Researcher: The target is a MarR family transcriptional regulator from Eubacteriales: MKNIGKMIHVIDVKLKRKIDRLADEYNLTLIQFIAMEHIFIASKKGDVFQRDLEAALDVRRSTISNVLGILENKGYIRRESVVCDARLKKLVLTSAGESTFIEFEQRLAQDEAQDFQVFTDDEMETLLRLLKRLSETIK

The starting nanobody, numbered sequentially, is: EVQLVESGGGLVQAGGSLRLSCAASGSISRIYRAGWYRQAPGKQRVVVASIRSDGDTLYSNSVKGRFTISRDNAKNTVYLQMNSLKPEDTAVYYCWLLARNGAQYWGQGTQVTVSS

This is the structural model for those sequences.
């Protein structure tokens, strides 16, 4: 109760470590996977550019440039010209990048399902509702 | 024993539409994640679409804007609406479900053939 913030931090650290170890199996670092995830998910809303990743991941331009260069070299992303302005290059996952990301997501989801077996369905619904409420309150 | 049953496949002309359904034949815990995969002749099975526990959806770039995944949690059924079909969409389509208890299920596959 009085340690809720500490508990959330400890859980976050454990989850990030699990994700990082799983990403190693795919020859990726955690930040590389997060960048791929953002590109894949954000493309639902429109074209994704490097500046969007800089903002979303809250990292320096040089860090993102390095991450994108590695992902491009691995064949997981490519840059495409935008129809209305050929000088703009949007980021997209390649077929290999999509397959790798989704396979990783499946593995992560399976681990999550196994971890959360400690809760009933009702407990899980309550937990999600409470976490959402807290998230929306904290600025 | 739980089996996934896919239905709705078949032969269709390019530009046409099909709706795939996937239902569990037995009792499963609630669906946590679901997805559709496809395997073209001589190719590996690849993702087409998935739906997360929060309802958010993911689509491969090859089908984005044309395909829509959805689910009916009360019936433990997952759907794939496929519009503007192309010959490149010809494949065996497989349903995948991940239950809340961590169990995975794969369907046996349904053939979709798109003629030009």
């Amino acid at each position: 109760m009085k340690n809720i913030g500490k508990m959330i931090h400890v859980i976050d650290v454990k989850l990030k470590r699990k994700i990082d170890r799983l990403a190693d199996e795919y020859n990726l670092t955690l930040i590389q996977f997060i960048a791929m995830e953002h590109i894949f998910i954000a493309s639902k809303k429109g074209d994704v550019f490097q500046r969007d990743l800089e903002a979303a991941l809250d990292v320096r331009r040089s860090t993102i440039s390095n991450v994108l260069g590695i992902l491009e070299n691995k064949g997981y992303i490519r840059r495409e010209s935008v129809v209305c302005d050929a000088r703009l290059k949007k980021l997209v996952l390649t077929s290999a990048g999509e397959s790798t990301f989704i396979e990783f997501e499946q593995r992560l989801a399976q681990d999550e399902a196994q971890d959360f077996q400690v809760f009933t369905d009702d407990e899980m619904e309550t937990l999600l509702r409470l976490l959402k409420r807290l998230s929306e309150t904290i600025k | 024993e739980v089996q996934l049953v896919e239905s709705g496949g078949g032969l269709v002309q390019a530009g046409g539409s099909l709706r795939l359904s996937c239902a569990a034949s037995g009792s499963i815990s609630r669906i946590y994640r679901a997805g559709w995969y496809r395997q073209a002749p001589g190719k590996q099975r690849v993702v087409v679409a998935s739906i997360r526990s929060d309802g958010d959806t993911l689509y491969s770039n090859s089908v984005k804007g044309r395909f829509t995944i959805s689910r009916d949690n009360a019936k433990n059924t997952v759907y794939l609406q496929m519009n503007s079909l192309k010959p490149e969409d010809t494949a065996v389509y497989y349903c995948w479900l991940l239950a809340r208890n961590g169990a995975q299920y794969w369907g046996q596959g349904t053939q979709v053939t798109v003629s030009s």

Modeller: All the structures and binding changes here are computed predictions rather than experimental observations.

Researcher: What does R to F at position 30, in the binder's CDR1, do?

Modeller: Predicted affinity drops sharply, so the starting design remains the parent. R30 lies against the target's D121 and forms a salt bridge with its E125. The mutant cannot be placed reliably, so its contacts are unknown, but an uncharged ring probably suits this acidic patch poorly.

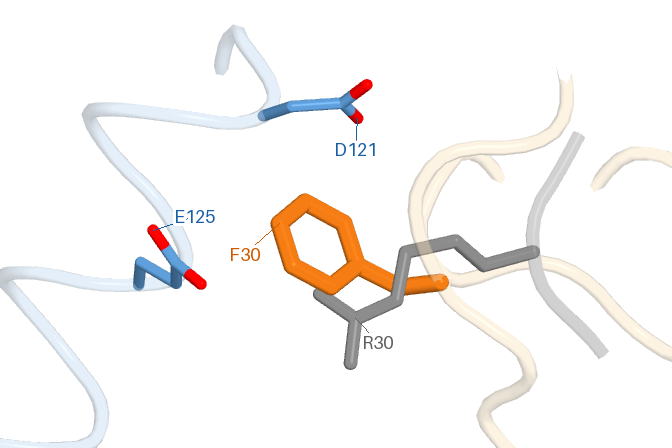
R to F at position 30 near the target's D121 and E125, with the old side chain gray, the new one orange and target residues blue. Here and below, any dashes link polar atoms that lie close in one sampled model; some don't hold up in repeat predictions, and the text doesn't count them.

Researcher: What about R to M at position 33, R to L at 52, T to D at 57 and L to I at 98 together?

Modeller: This mutant scores above the parent and replaces it. In CDR1, M33 trades a salt bridge with the target's E105 for a snug fit along E105, Q106 and A109. In CDR2, L52 gives up bridges to E37 and E105, while D57 keeps the backbone hydrogen bond to the target's K44. In CDR3, I98 adds the target's Q106 to its contacts with A109 and Q110. Nonpolar contact along this helix may outweigh the lost charge pairs, though no single change can be credited.

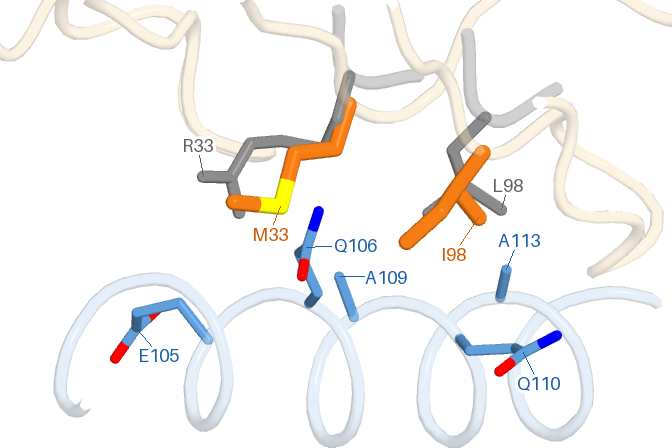
L to I at 98 and R to M at 33, with the target's E105, Q106, A109, Q110 and A113.

Researcher: And G to A at position 102, in CDR3?

Modeller: Predicted affinity increases, making this the parent. The backbone hydrogen bond to the target's Q110 survives, and the new methyl group rests against its A113 and Q114, probably filling space that glycine leaves empty.

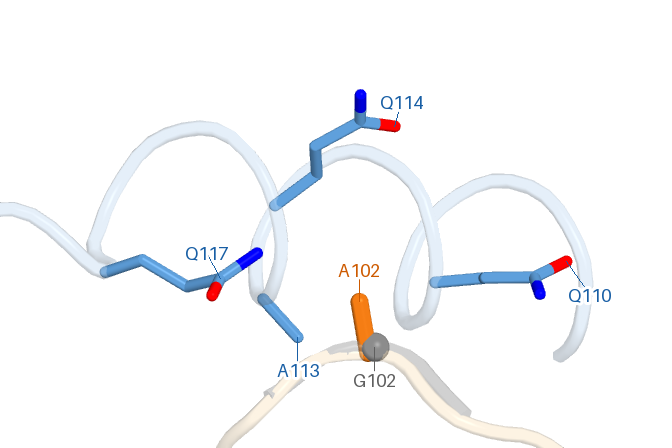
G to A at 102, with the target's Q110, A113, Q114 and Q117.

Researcher: How does S to T at position 53, in CDR2, fare?

Modeller: It scores about level with the parent, which stays. Serine only grazes the target's E112, whereas threonine leans on its A109, apparently too small a gain to matter.

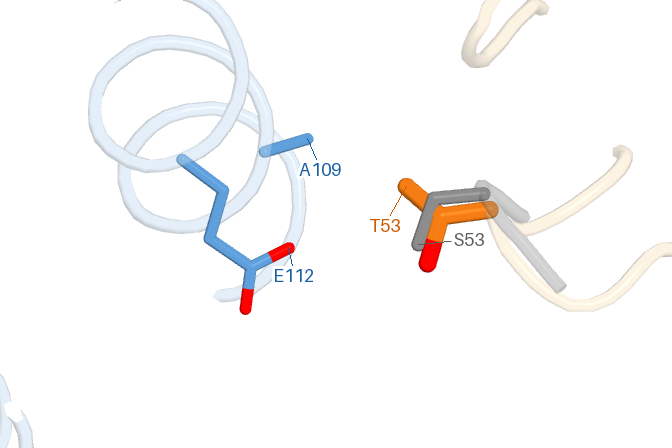
S to T at 53, with the target's A109 and E112.

Researcher: And S to R at position 53?

Modeller: Predicted affinity is essentially unchanged, so serine stays. Arginine forms salt bridges with the target's E105 and E112 and touches A109, but the binder's framework residue V47 loses contacts with the target's E98 and S99. These effects may cancel, and exposed salt bridges often add little because water already satisfies the charges.

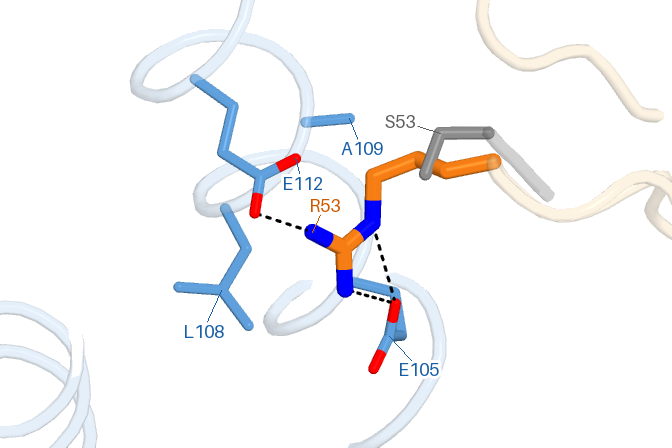
S to R at 53, with the target's E105, L108, A109 and E112.

Researcher: What happens with L to W at position 58, in CDR2?

Modeller: The mutant scores far below the parent and is dropped. Leucine sits against the target's F40 and I41. Tryptophan keeps F40 but leaves I41, reaching I102 and hydrogen bonding to E98. Meanwhile the binder's M33 and V47 lose contacts, suggesting that the bulky ring pushes the binder out of position.

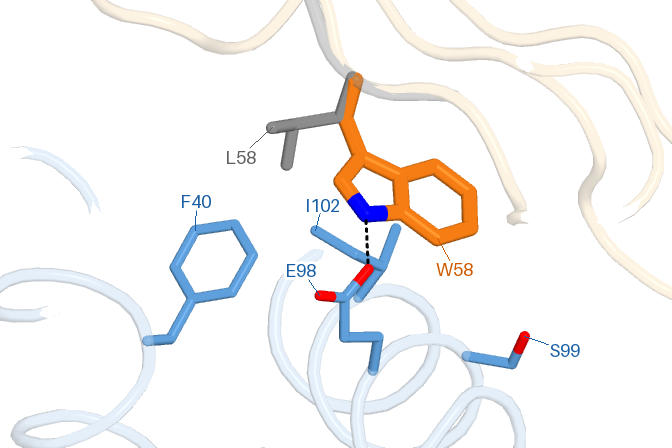
L to W at 58, with the old binder laid onto the new pose and the target's F40, E98, S99 and I102.

Researcher: Take M to R at position 33, L to R at 52, I to L at 98 and A to G at 102.

Modeller: Predicted affinity is lower, and the parent stands. These reversions restore the arginines' salt bridges to the target's acidic residues, but positions 33 and 98 lose contact with its Q106, and position 102 with A113 and Q114. The binder's V47 also loses contacts. Close fit again seems worth more than charge pairing, though losing A102 could explain part or all of the decline.

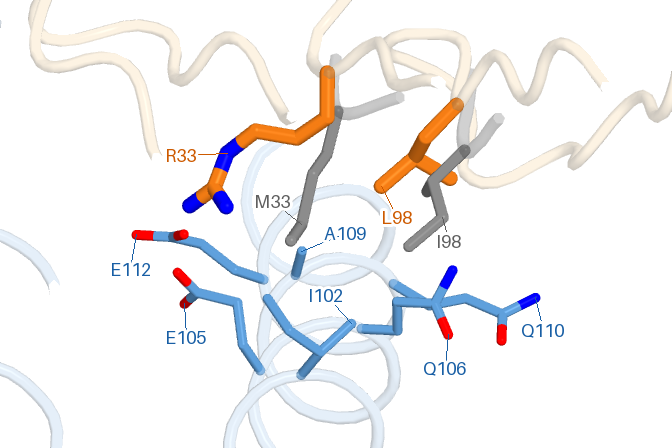
M to R at 33 and I to L at 98, with the target's I102, E105, Q106, A109, Q110 and E112.

Researcher: What does D to M at position 56, in CDR2, give?

Modeller: About the same predicted affinity, so the parent is kept. A salt bridge to the target's K44 gives way to a hydrophobic contact with its I41, apparently an even trade.

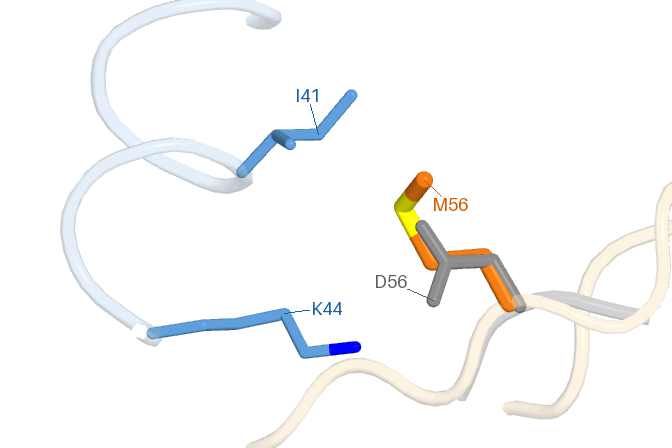
D to M at 56, with the target's I41 and K44.

Researcher: And Y to R at position 32, in CDR1?

Modeller: Predicted affinity decreases, so tyrosine stays. Its ring covers the target's A109, E112 and A113, and it hydrogen bonds to E112. Arginine offers only a salt bridge to E112, which probably cannot replace a flat ring lying over small alanines.

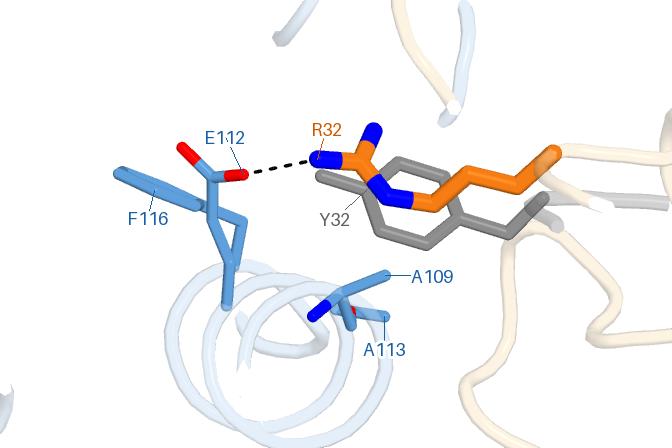
Y to R at 32, with the target's A109, E112, A113 and F116.

Researcher: Consider S to G at position 53, D to T at 57, L to I at 58 and I to L at 98.

Modeller: That combination scores well below the parent and is discarded. In the parent, D57 holds the target's K44 by both a backbone hydrogen bond and a salt bridge, whereas T57 merely brushes it. G53 makes no lasting contact, and L98 exchanges the target's Q106 for A109. I58 adds the target's F101 and I102 to F40 and I41, so touching more residues is evidently not enough. The loosened hold on K44 is one plausible cause.

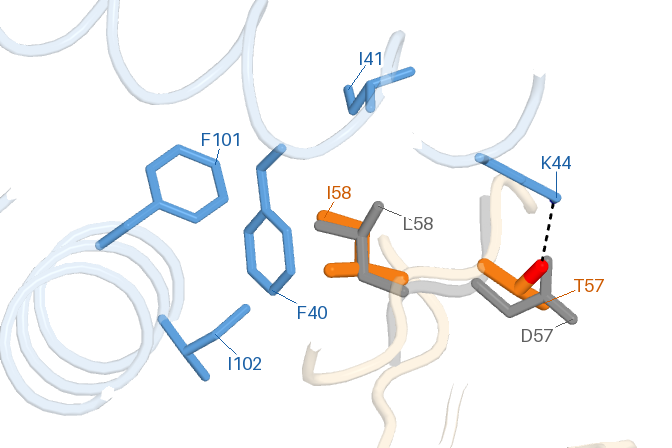
L to I at 58 and D to T at 57, with the target's F40, I41, K44, F101 and I102.

Researcher: How about L to V at position 58?

Modeller: Predicted affinity is higher, and this becomes the parent. Valine keeps the target's F40 and I41, while the binder's L52 now meets F101 and its D56 meets I41. The smaller side chain may let CDR2 settle closer, consistent with tryptophan's result. The gain comes despite lost framework hydrogen bonds and the binder's D54 approaching the target's similarly charged E37.

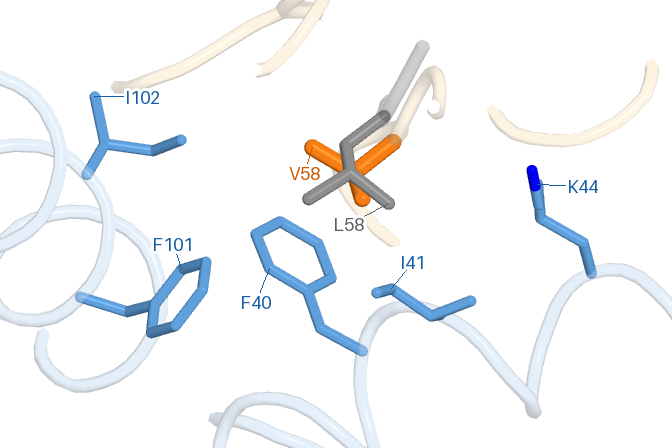
L to V at 58, with the target's F40, I41, K44, F101 and I102.

Researcher: And D to V at position 56?

Modeller: There is no real shift in predicted affinity, so aspartate remains. Both side chains touch the target's I41. As with methionine, making this position hydrophobic seems to matter little.

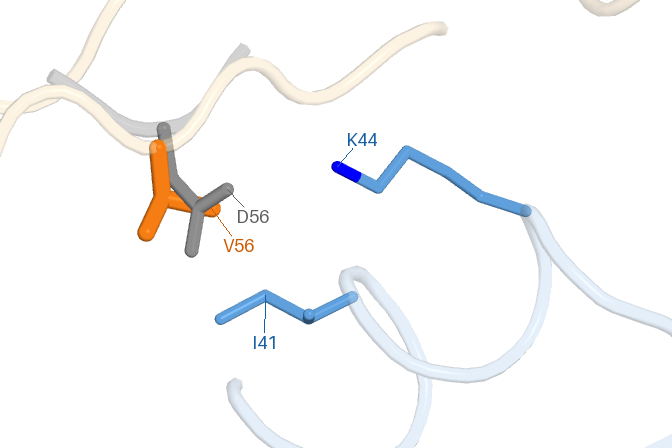
D to V at 56, with the target's I41 and K44.

Researcher: What of L to G at position 52, D to N at both 56 and 57, and W to I at 96?

Modeller: Predicted affinity falls steeply, and the parent is retained. The three CDR2 positions let go of the target's F101, I41 and K44 respectively, while I96 in CDR3 still touches its Q106, as tryptophan does. Detachment of CDR2 is the likely cause, though the individual changes cannot be separated.

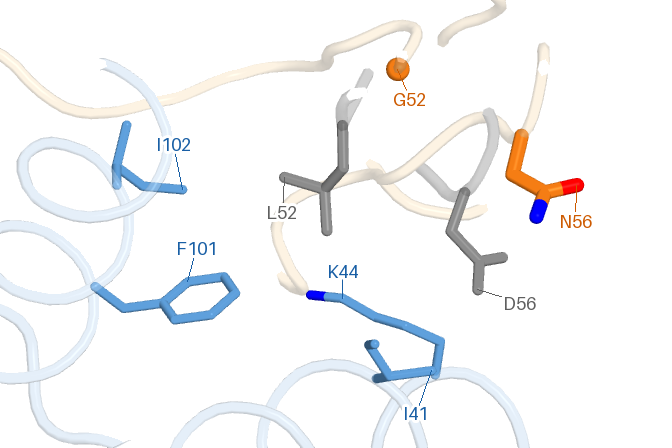
L to G at 52 and D to N at 56, with the target's I41, K44, F101 and I102.

Researcher: Suppose we combine R to K at position 30, Y to G at 32, V to L at 58 and N to S at 101.

Modeller: The mutant scores far below the parent and is set aside. K30 loses arginine's salt bridge to the target's D121 despite keeping the charge, and G32 loses all of tyrosine's contacts. L58 touches more of the target, but the binder's L52 and D56 lose their hold. In CDR3, S101 preserves the backbone hydrogen bond to the target's Q117. Losing the CDR1 contacts probably adds to the cost of restoring leucine.

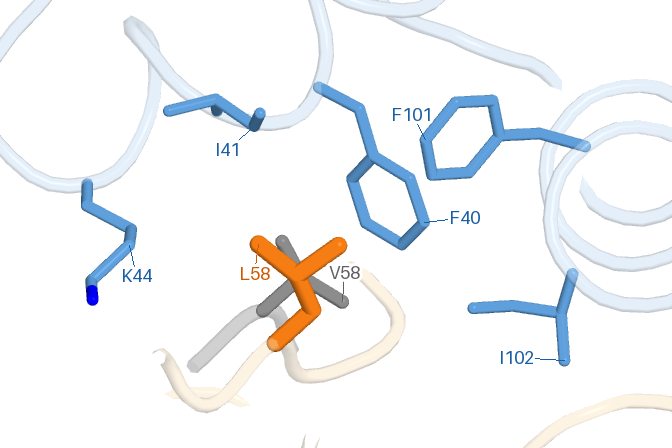
V to L at 58, with the target's F40, I41, K44, F101 and I102.

Researcher: And Y to N at position 32, L to D at 52, D to E at 57 and A to G at 102?

Modeller: Predicted affinity is much lower, so the parent stays. No dependable binding arrangement emerges, so new contacts cannot explain the result. The changes remove the ring over the target's A109 and A113, the leucine beside F101 and the methyl against A113 and Q114, and lengthen the partner of K44. Several losses may be compounding.

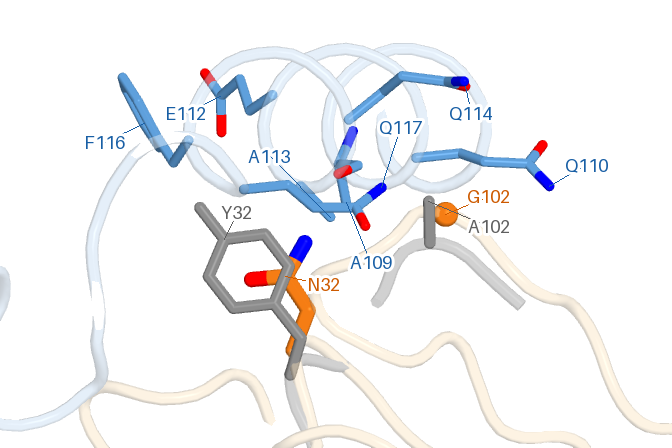
A to G at 102 and Y to N at 32, with the mutant laid onto the parent's pose and the target's A109, Q110, E112, A113, Q114, F116 and Q117.

Researcher: Which design comes out best overall?

Modeller: The one carrying M33, L52, D57, V58, I98 and A102. It scores far above the starting design, with a confidently modelled interface: EVQLVESGGGLVQAGGSLRLSCAASGSISRIYMAGWYRQAPGKQRVVVASILSDGDDVYSNSVKGRFTISRDNAKNTVYLQMNSLKPEDTAVYYCWLIARNAAQYWGQGTQVTVSS

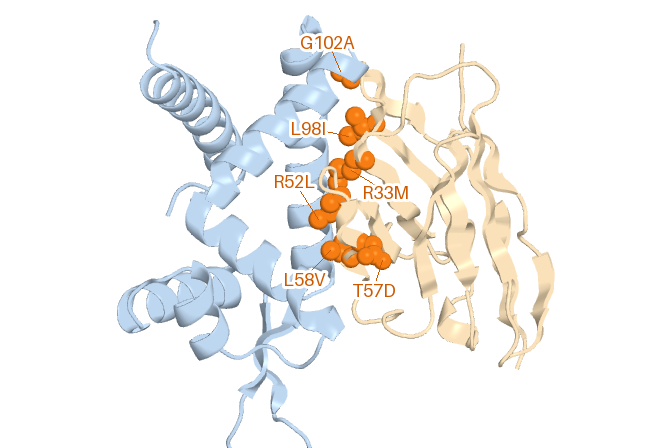
The whole final complex, with the target pale blue, the binder pale orange and side chains that differ from the start as orange spheres.

Researcher: So what does this target want from a binder?

Modeller: The predictions favor close, largely nonpolar contact along the target's helix from E105 to Q114, supplied by the binder's aromatic Y32, aliphatic M33 and I98, and small A102. Against the target's F40, I41 and F101, they favor compact V58 alongside L52. Charge appears useful in particular places, with the binder's R30 facing D121 and its D57 facing K44. Support for M33, L52, D57 and I98 comes only from combined changes.

Positions 53 and 56 tolerate the single substitutions tried without a predicted gain. The predictions argue against bulk at 58, replacing R30 or Y32, stripping CDR2 of its contacts, and giving up a close fit merely to add salt bridges.